The target was the archaeal large ribosomal subunit protein uL23.

Target sequence: MKNYDVLINPLTTEKSVRLMETENKLTFIVAKNASKKMIKDAAETLFSLKVKKVNTHNNLGKKIAVVTLHPDFNAMDVATKLGII

Starting nanobody, numbered sequentially along the chain: QVQLVESGGGLVQPGGRLRLSCAASGFTLRILVMQWYRQSPGTERELVAAITIRGGITDYGDSVKGRFTISRDNAKTTVYLEMNSLKPEDTATYYCSARVFSRQYWGRGTQVTVSS

In silico complex, binder last:
């Protein structure tokens, strides 16, 4: 699976934005068969940043990844530069 | 509106060189990857080269490694394909593609013909 097939859409729900602001986290819908390592590698490569950890869960039939950024990177700044917010 | 515009195609002799350009405009979300594909009549499109826009990490199809180079301009959404040591087998329509997360967008294509 290529990096650009792993991250499907960013989420910009009220909760997702709060996580950006308070916990330095970005939230994405990801491919169902994507592992945490694949998600980490895709985010680091595509966004040129470092990932501290990845948590995943299912919601309404979609796989959701919550990506915690390394402290050297600010989730709000990254989201702005990507056009997410 | 989203737009990808290819240029630089043409007719060239075997062993020659060409430089293709692709300019992207109208994207609201940041493009993550830009790619070149090619297609000859009767075949499926094949990936030629890809580059990550933020990190500059490149990937190439096996048949073009060492001969083609993908690059991007600083801070802009233009990518280039430098094609060296061209062969008749490289004759195809070359398409620019952009990836915004998993969504893929296509240009109209530019023709490259390698012939004596």
């Amino acid at each position: 699976m290529k990096n650009y097939d792993v991250l499907i859409n960013p989420l910009t729900t009220e909760k997702s934005v709060r996580l950006m602001e308070t916990e330095n986290k970005l939230t994405f819908i990801v491919a169902k068969n994507a592992s945490k390592k694949m998600i980490k590698d895709a985010a680091e490569t595509l966004f040129s940043l470092k990932v501290k950890k990845v948590n995943t869960h299912n919601n309404l039939g979609k796989k959701i990844a919550v990506v915690t950024l390394h402290p050297d990177f600010n989730a709000m700044d990254v989201a702005t530069k990507l056009g997410i917010i | 509106q989203v737009q990808l515009v290819e240029s630089g195609g043409g007719l060239v002799q075997p062993g020659g060189r060409l430089r293709l350009s692709c300019a992207a405009s109208g994207f609201t979300l940041r493009i993550l990857v830009m790619q070149w594909y090619r297609q000859s009549p009767g075949t499926e499109r094949e990936l030629v080269a890809a580059i990550t826009i933020r990190g500059g990490i490149t990937d190439y199809g096996d048949s073009v490694k060492g001969r083609f180079t993908i690059s991007r301009d600083n801070a802009k959404t233009t990518v280039y394909l430098e094609m060296n040591s061209l062969k008749p087998e490289d004759t195809a329509t070359y398409y620019c593609s952009a990836r915004v997360f998993s969504r893929q967008y296509w240009g109209r294509g530019t023709q490259v013909t390698v012939s004596s």

All structures, and every judgement that binding rose, fell or held steady, came from computation rather than measurement.

The first step, R99W, replaced a CDR3 arginine that lay against the target's Tyr4 and formed a salt bridge with its Asp5. The substitution appeared neutral for predicted binding and was not kept. Tryptophan still met Tyr4, but the salt bridge disappeared, as did a hydrogen bond from the binder's Arg30 to the backbone of target Lys81. The charge pair therefore seemed dispensable.

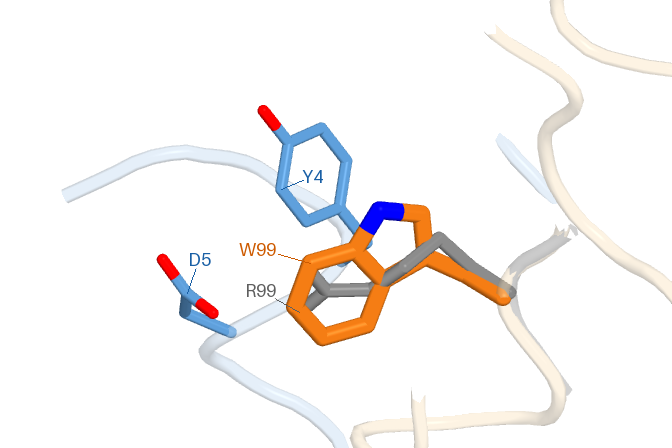
R99W beside target Tyr4 and Asp5, with the old side chain in gray, the new one in orange and target residues in blue. The close-ups each come from a single predicted structure, whose polar contacts are dashed; a bond that most other predictions lack is treated as absent in the text.

In CDR1, V33P altered a valine that rested on the target's helical Tyr4. The predicted interaction suffered severely, and the variant could not be placed reliably on the target. Proline lacks an amide hydrogen and restricts the backbone, so it may have distorted the base of the loop.

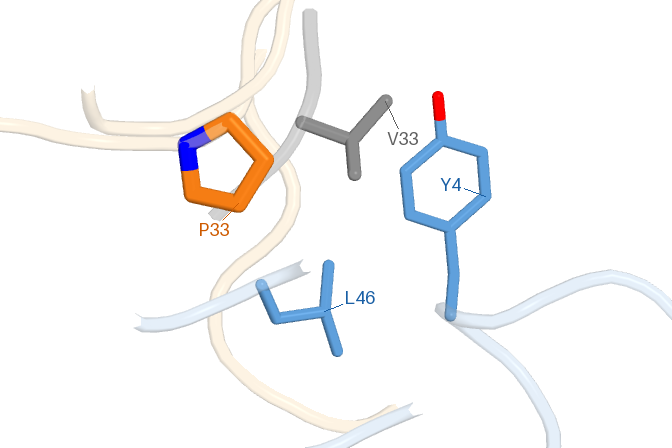
V33P with target Tyr4 and Leu46.

V33F exchanged the same valine, with its contact to Tyr4, for an aromatic residue. Relative to the starting design, predicted affinity fell sharply, again without a dependable binding mode. The ring was probably too bulky for a space that accommodated valine.

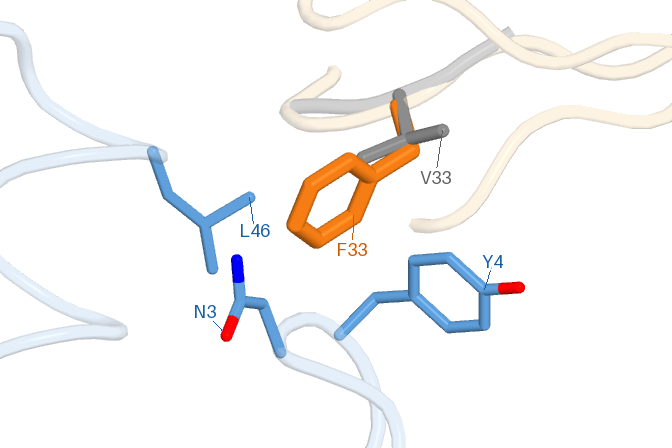
V33F, overlaid on the earlier design's pose, with target Asn3, Tyr4 and Leu46.

L29R placed a charge in CDR1, where leucine had touched the target's Gly83. It appeared to leave predicted binding unchanged and was set aside. Arginine preserved that contact and added a hydrogen bond to the glycine's backbone, while the binder's Phe101 reached target Asn9. The new bond may merely have repaid the cost of removing water from a charged group.

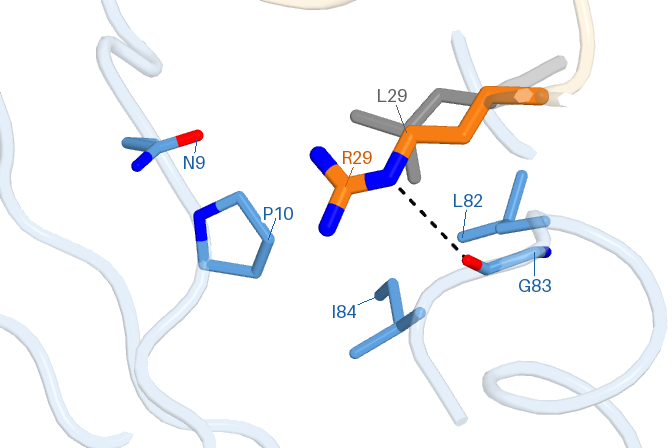
L29R with target Leu82, Gly83 and Ile84.

F101I changed the CDR3 phenylalanine that nestled among the target's Leu7, Ile8, Pro10, Phe28, Phe47 and Ile84. The modelled interaction was greatly weakened, and no credible complex emerged. Although hydrophobic, the smaller, branched isoleucine presumably could not span this nonpolar pocket as a flat ring did.

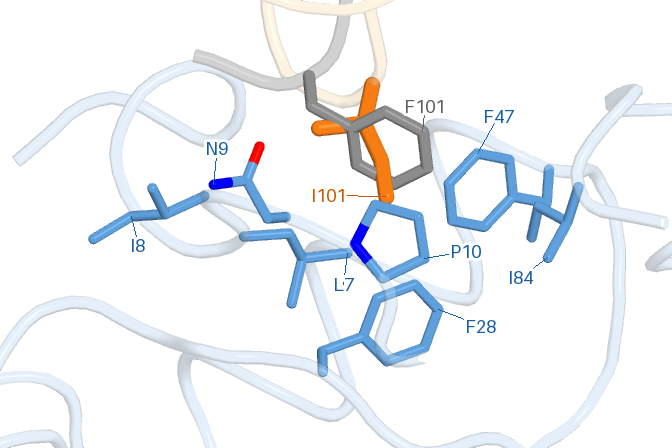
F101I with target Leu7, Ile8, Pro10, Phe28, Phe47 and Ile84.

G55D added a side chain to a CDR2 glycine whose backbone hydrogen-bonded to the target's Ser48. Predicted affinity was lowered, and the variant's position on the target was uncertain. The loop may have needed a backbone conformation that glycine adopts easily, or lacked room for a carboxylate.

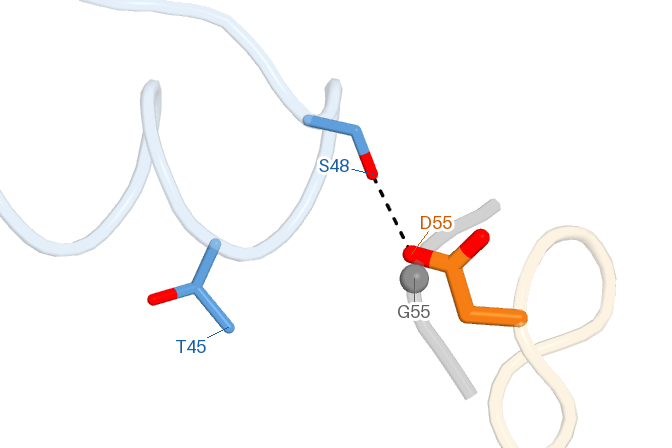
G55D with target Thr45 and Ser48.

R30Q removed a CDR1 arginine that hydrogen-bonded to the backbone of target Lys81 and met Leu82 through both close contact and a main-chain hydrogen bond. The substitution was predicted to boost binding, and the variant became the current lead. Glutamine retained both Leu82 interactions but not the Lys81 bond, and the binder's Ser102 gained a hydrogen bond to the backbone of target Ile8. That bond, or less positive charge near Lys81, could explain the gain.

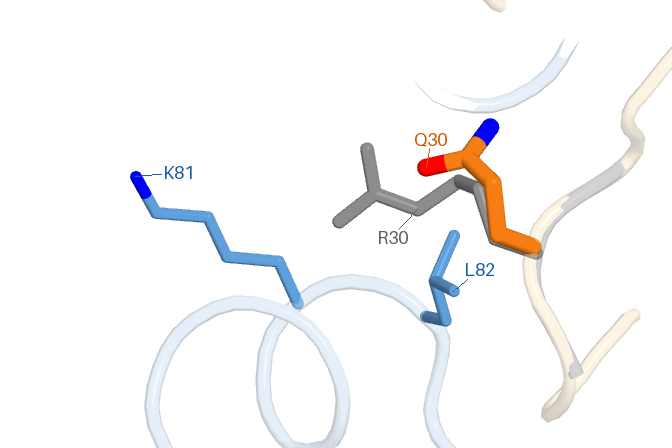
R30Q with target Lys81 and Leu82.

On this background, D59V replaced the CDR2 aspartate that formed a salt bridge with the target's Lys2. The computed interaction deteriorated markedly, leaving no trustworthy arrangement of the two chains. Valine could not pair with lysine, although the loss may also have reflected a structural role for the aspartate within the nanobody.

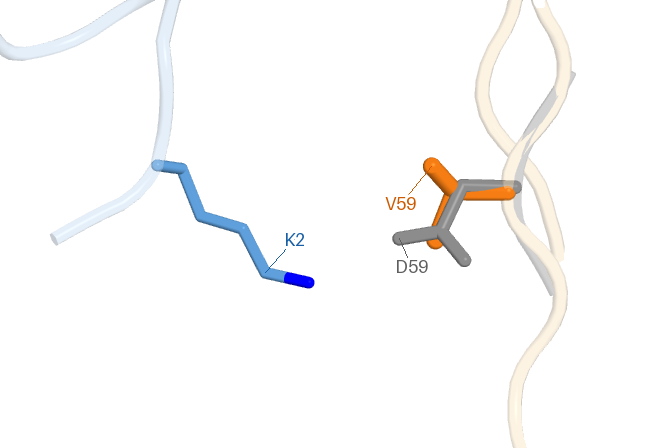
D59V, overlaid on the earlier design's pose, with target Lys2.

R99K conserved the charge of the arginine that contacted target Tyr4 and Asp5. Against the current lead, expected affinity declined. Lysine maintained both interactions, but the binder's Ser102 lost its main-chain hydrogen bond with target Leu7. A small shift of CDR3 may have been responsible, and the salt bridge was evidently not enough to compensate.

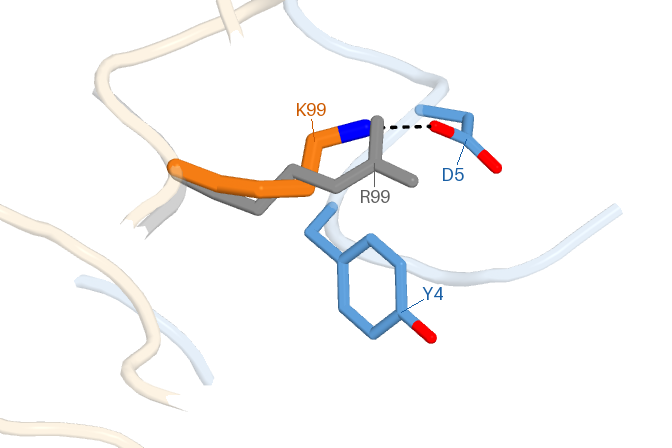
R99K with target Tyr4 and Asp5.

F101L tested leucine in place of the ring that touched the target's Leu7, Pro10, Phe28, Phe47 and Ile84. It appeared to compromise predicted binding severely, and no binding mode was well supported. As with isoleucine, the result suggested that hydrophobicity could not make up for the ring's size and shape.

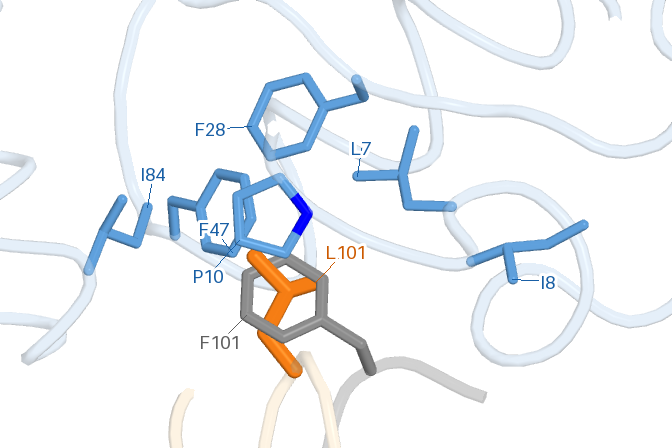
F101L with target Leu7, Pro10, Phe28, Phe47 and Ile84.

R54M replaced a CDR2 arginine that lay against target Phe47 and hydrogen-bonded to its backbone, while sitting close to the like-charged Lys81. The predicted interaction benefited greatly, and R30Q+R54M became the current lead. Methionine contacted Phe47, Lys81 and Leu82, although both the Phe47 hydrogen bond and that between binder Gly55 and target Ser48 were lost. Relief of repulsion and broader nonpolar contact probably outweighed the two bonds.

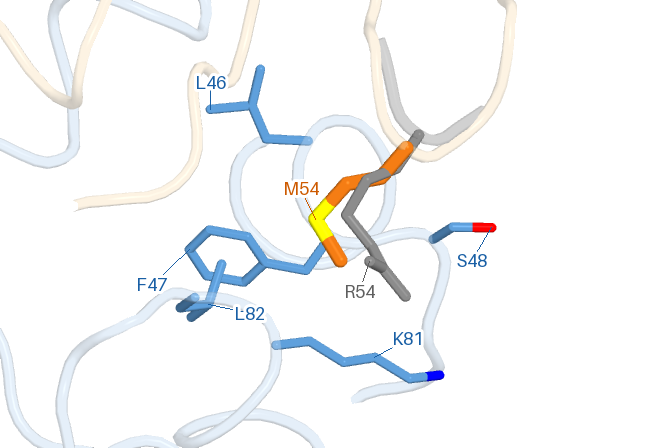
R54M with target Phe47, Ser48, Lys81 and Leu82.

F101H offered a different ring at the position surrounded, in this lead, by target Leu7, Ile8, Pro10, Phe28 and Phe47. Predicted affinity dropped steeply, and the complex could not be modelled with confidence. Histidine is smaller and more polar, and its nitrogens probably found few partners in the pocket.

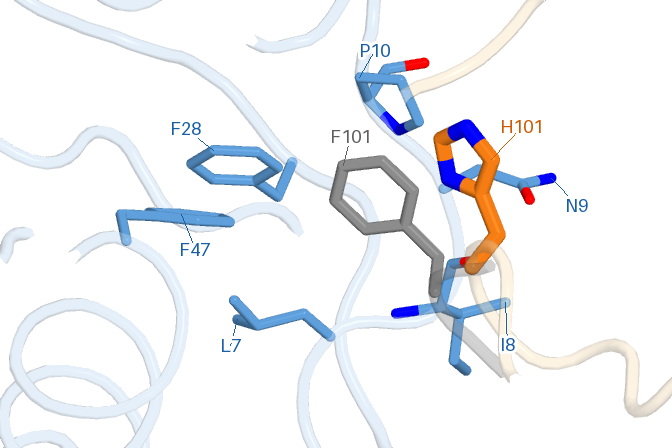
F101H, overlaid on the earlier design's pose, with target Leu7, Ile8, Pro10, Phe28 and Phe47.

R99Q neutralized the arginine that engaged target Tyr4 and Asp5. The change seemed to make no difference to computed binding and was not adopted. Like tryptophan, glutamine kept the Tyr4 contact without the salt bridge. Positive charge thus appeared unnecessary here, although the contacts did not fully explain why lysine alone had fared worse.

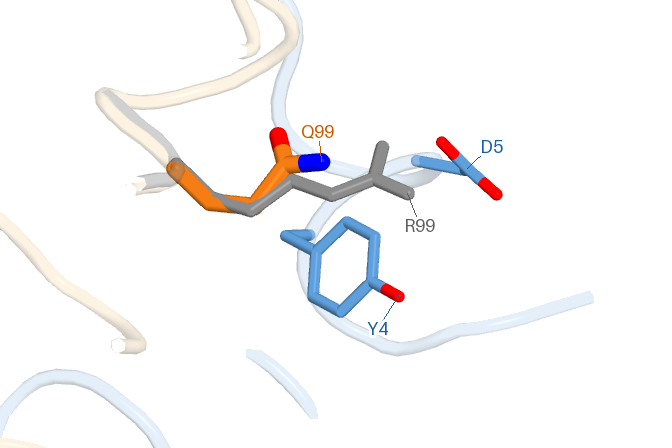
R99Q with target Tyr4 and Asp5.

I57N made a polar residue of a CDR2 isoleucine that only grazed the target's Thr45. The predicted interaction was essentially unaffected, and the lead stood. Asparagine made the same marginal contact, consistent with a peripheral position where side-chain chemistry mattered little.

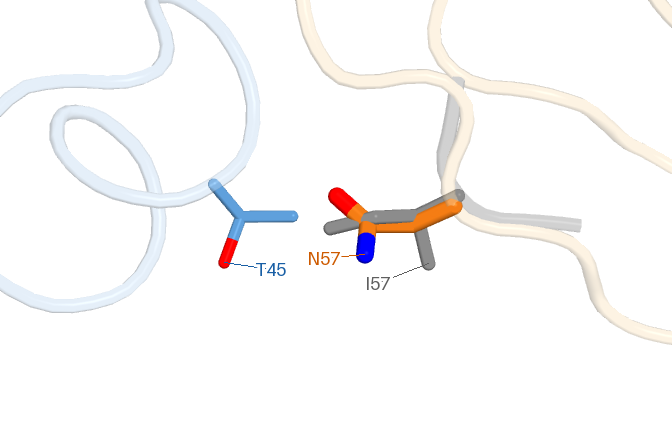
I57N with target Thr45.

F101W enlarged the ring that sat among target Leu7, Ile8, Pro10, Phe28 and Phe47. Modelled affinity was lower than that of the current lead. Tryptophan kept the last three contacts but traded Leu7 and Ile8 for Asn9, Leu82 and Ile84. The binder's Ile57 moved against target Thr45, whereas its Leu32 left Leu46, and its Ser102 lost packing and a hydrogen bond with Ile8. The larger ring apparently fitted only by displacing neighboring contacts.

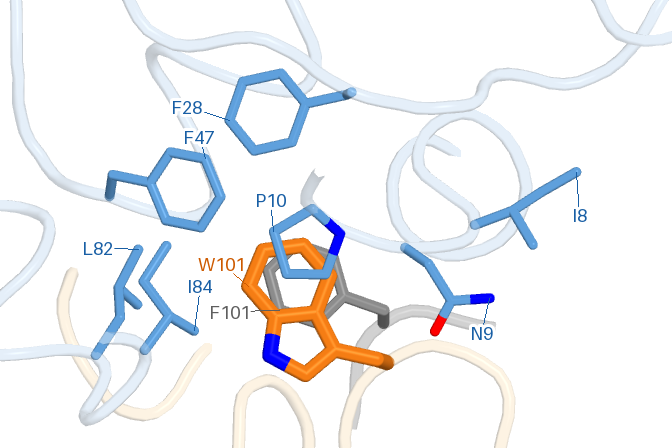
F101W with target Ile8, Asn9, Pro10, Phe28, Phe47, Leu82 and Ile84.

T52S removed a methyl group from a CDR2 threonine that lightly brushed the target's Thr45 and Leu46. The substitution was predicted to impair binding. Serine retained only a faint contact with Thr45. So small a difference hardly explained the result, though the methyl group may have helped to hold the loop in shape.

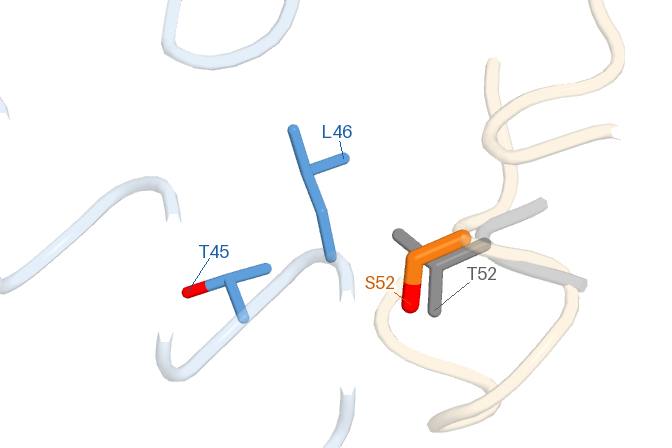
T52S with target Thr45 and Leu46.

Q30I replaced the CDR1 glutamine that lay against target Leu82 and shared a main-chain hydrogen bond with it. The predicted interaction suffered heavily. Isoleucine preserved both contacts, but the binder's Met54 lost touch with Leu82. Branching near the backbone may have disturbed the local fit, although the contacts did not account for the size of the loss.

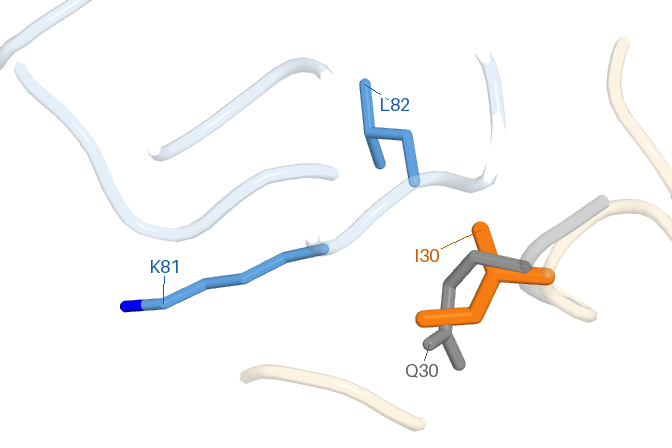
Q30I with target Lys81 and Leu82.

F101I was then repeated on the R30Q+R54M background, where phenylalanine contacted target Leu7, Ile8, Pro10, Phe28 and Phe47. Predicted affinity was again far lower. This time a complex could be modelled, with isoleucine reaching only Asn9, Pro10 and Phe28. The binder's Leu32 and Met54 lost their respective contacts with target Leu46 and Leu82, and its Ser102 lost a hydrogen bond to Ile8. An underfilled pocket seemed to loosen all three loops.

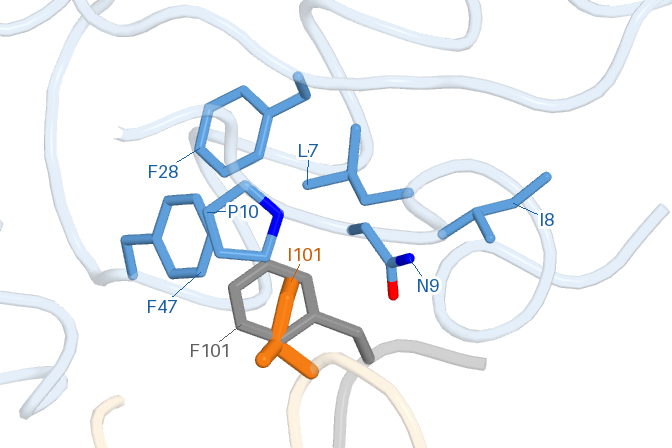
F101I with target Leu7, Ile8, Asn9, Pro10, Phe28 and Phe47.

The best design overall was R30Q+R54M, which had a confidently modelled interface and was predicted to bind far better than the starting nanobody.

Final sequence: QVQLVESGGGLVQPGGRLRLSCAASGFTLQILVMQWYRQSPGTERELVAAITIMGGITDYGDSVKGRFTISRDNAKTTVYLEMNSLKPEDTATYYCSARVFSRQYWGRGTQVTVSS

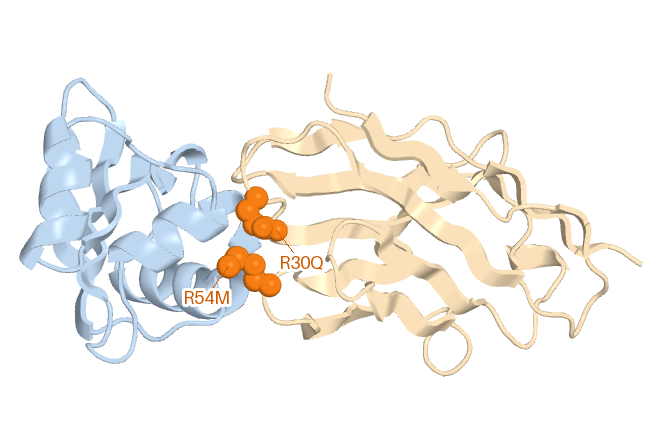
The final complex, with the target in pale blue, the binder in pale orange and the side chains of R30Q+R54M as orange spheres.

Taken together, the predictions favored a binder anchored by phenylalanine at position 101, in the pocket lined by the target's Leu7, Ile8, Pro10, Phe28 and Phe47. Aliphatic, more polar and larger replacements all fared worse. Beside this anchor, the binder's Ser102 hydrogen-bonded to the backbone of target Leu7 and Ile8. Near the target's Phe47, Lys81 and Leu82, the predictions favored uncharged, flexible side chains over arginine: methionine at binder position 54 and glutamine, but not isoleucine, at position 30.

They also favored retaining the binder's compact Val33 against target Tyr4, with neither proline nor a bulky ring there, along with its Thr52, Gly55 and acidic Asp59. The binder's Leu32 and Gln35 contacted the target's Leu46–Phe47 pair and Tyr4, respectively, but were never varied. Positions 29 and 57 tolerated the polar residues tried, and position 99 accepted tryptophan or glutamine, though not lysine. Overall, the predictions rewarded a close nonpolar fit and the avoidance of positive charge near the target's Lys81, whereas an extra hydrogen bond or a preserved salt bridge did not guarantee stronger computed binding.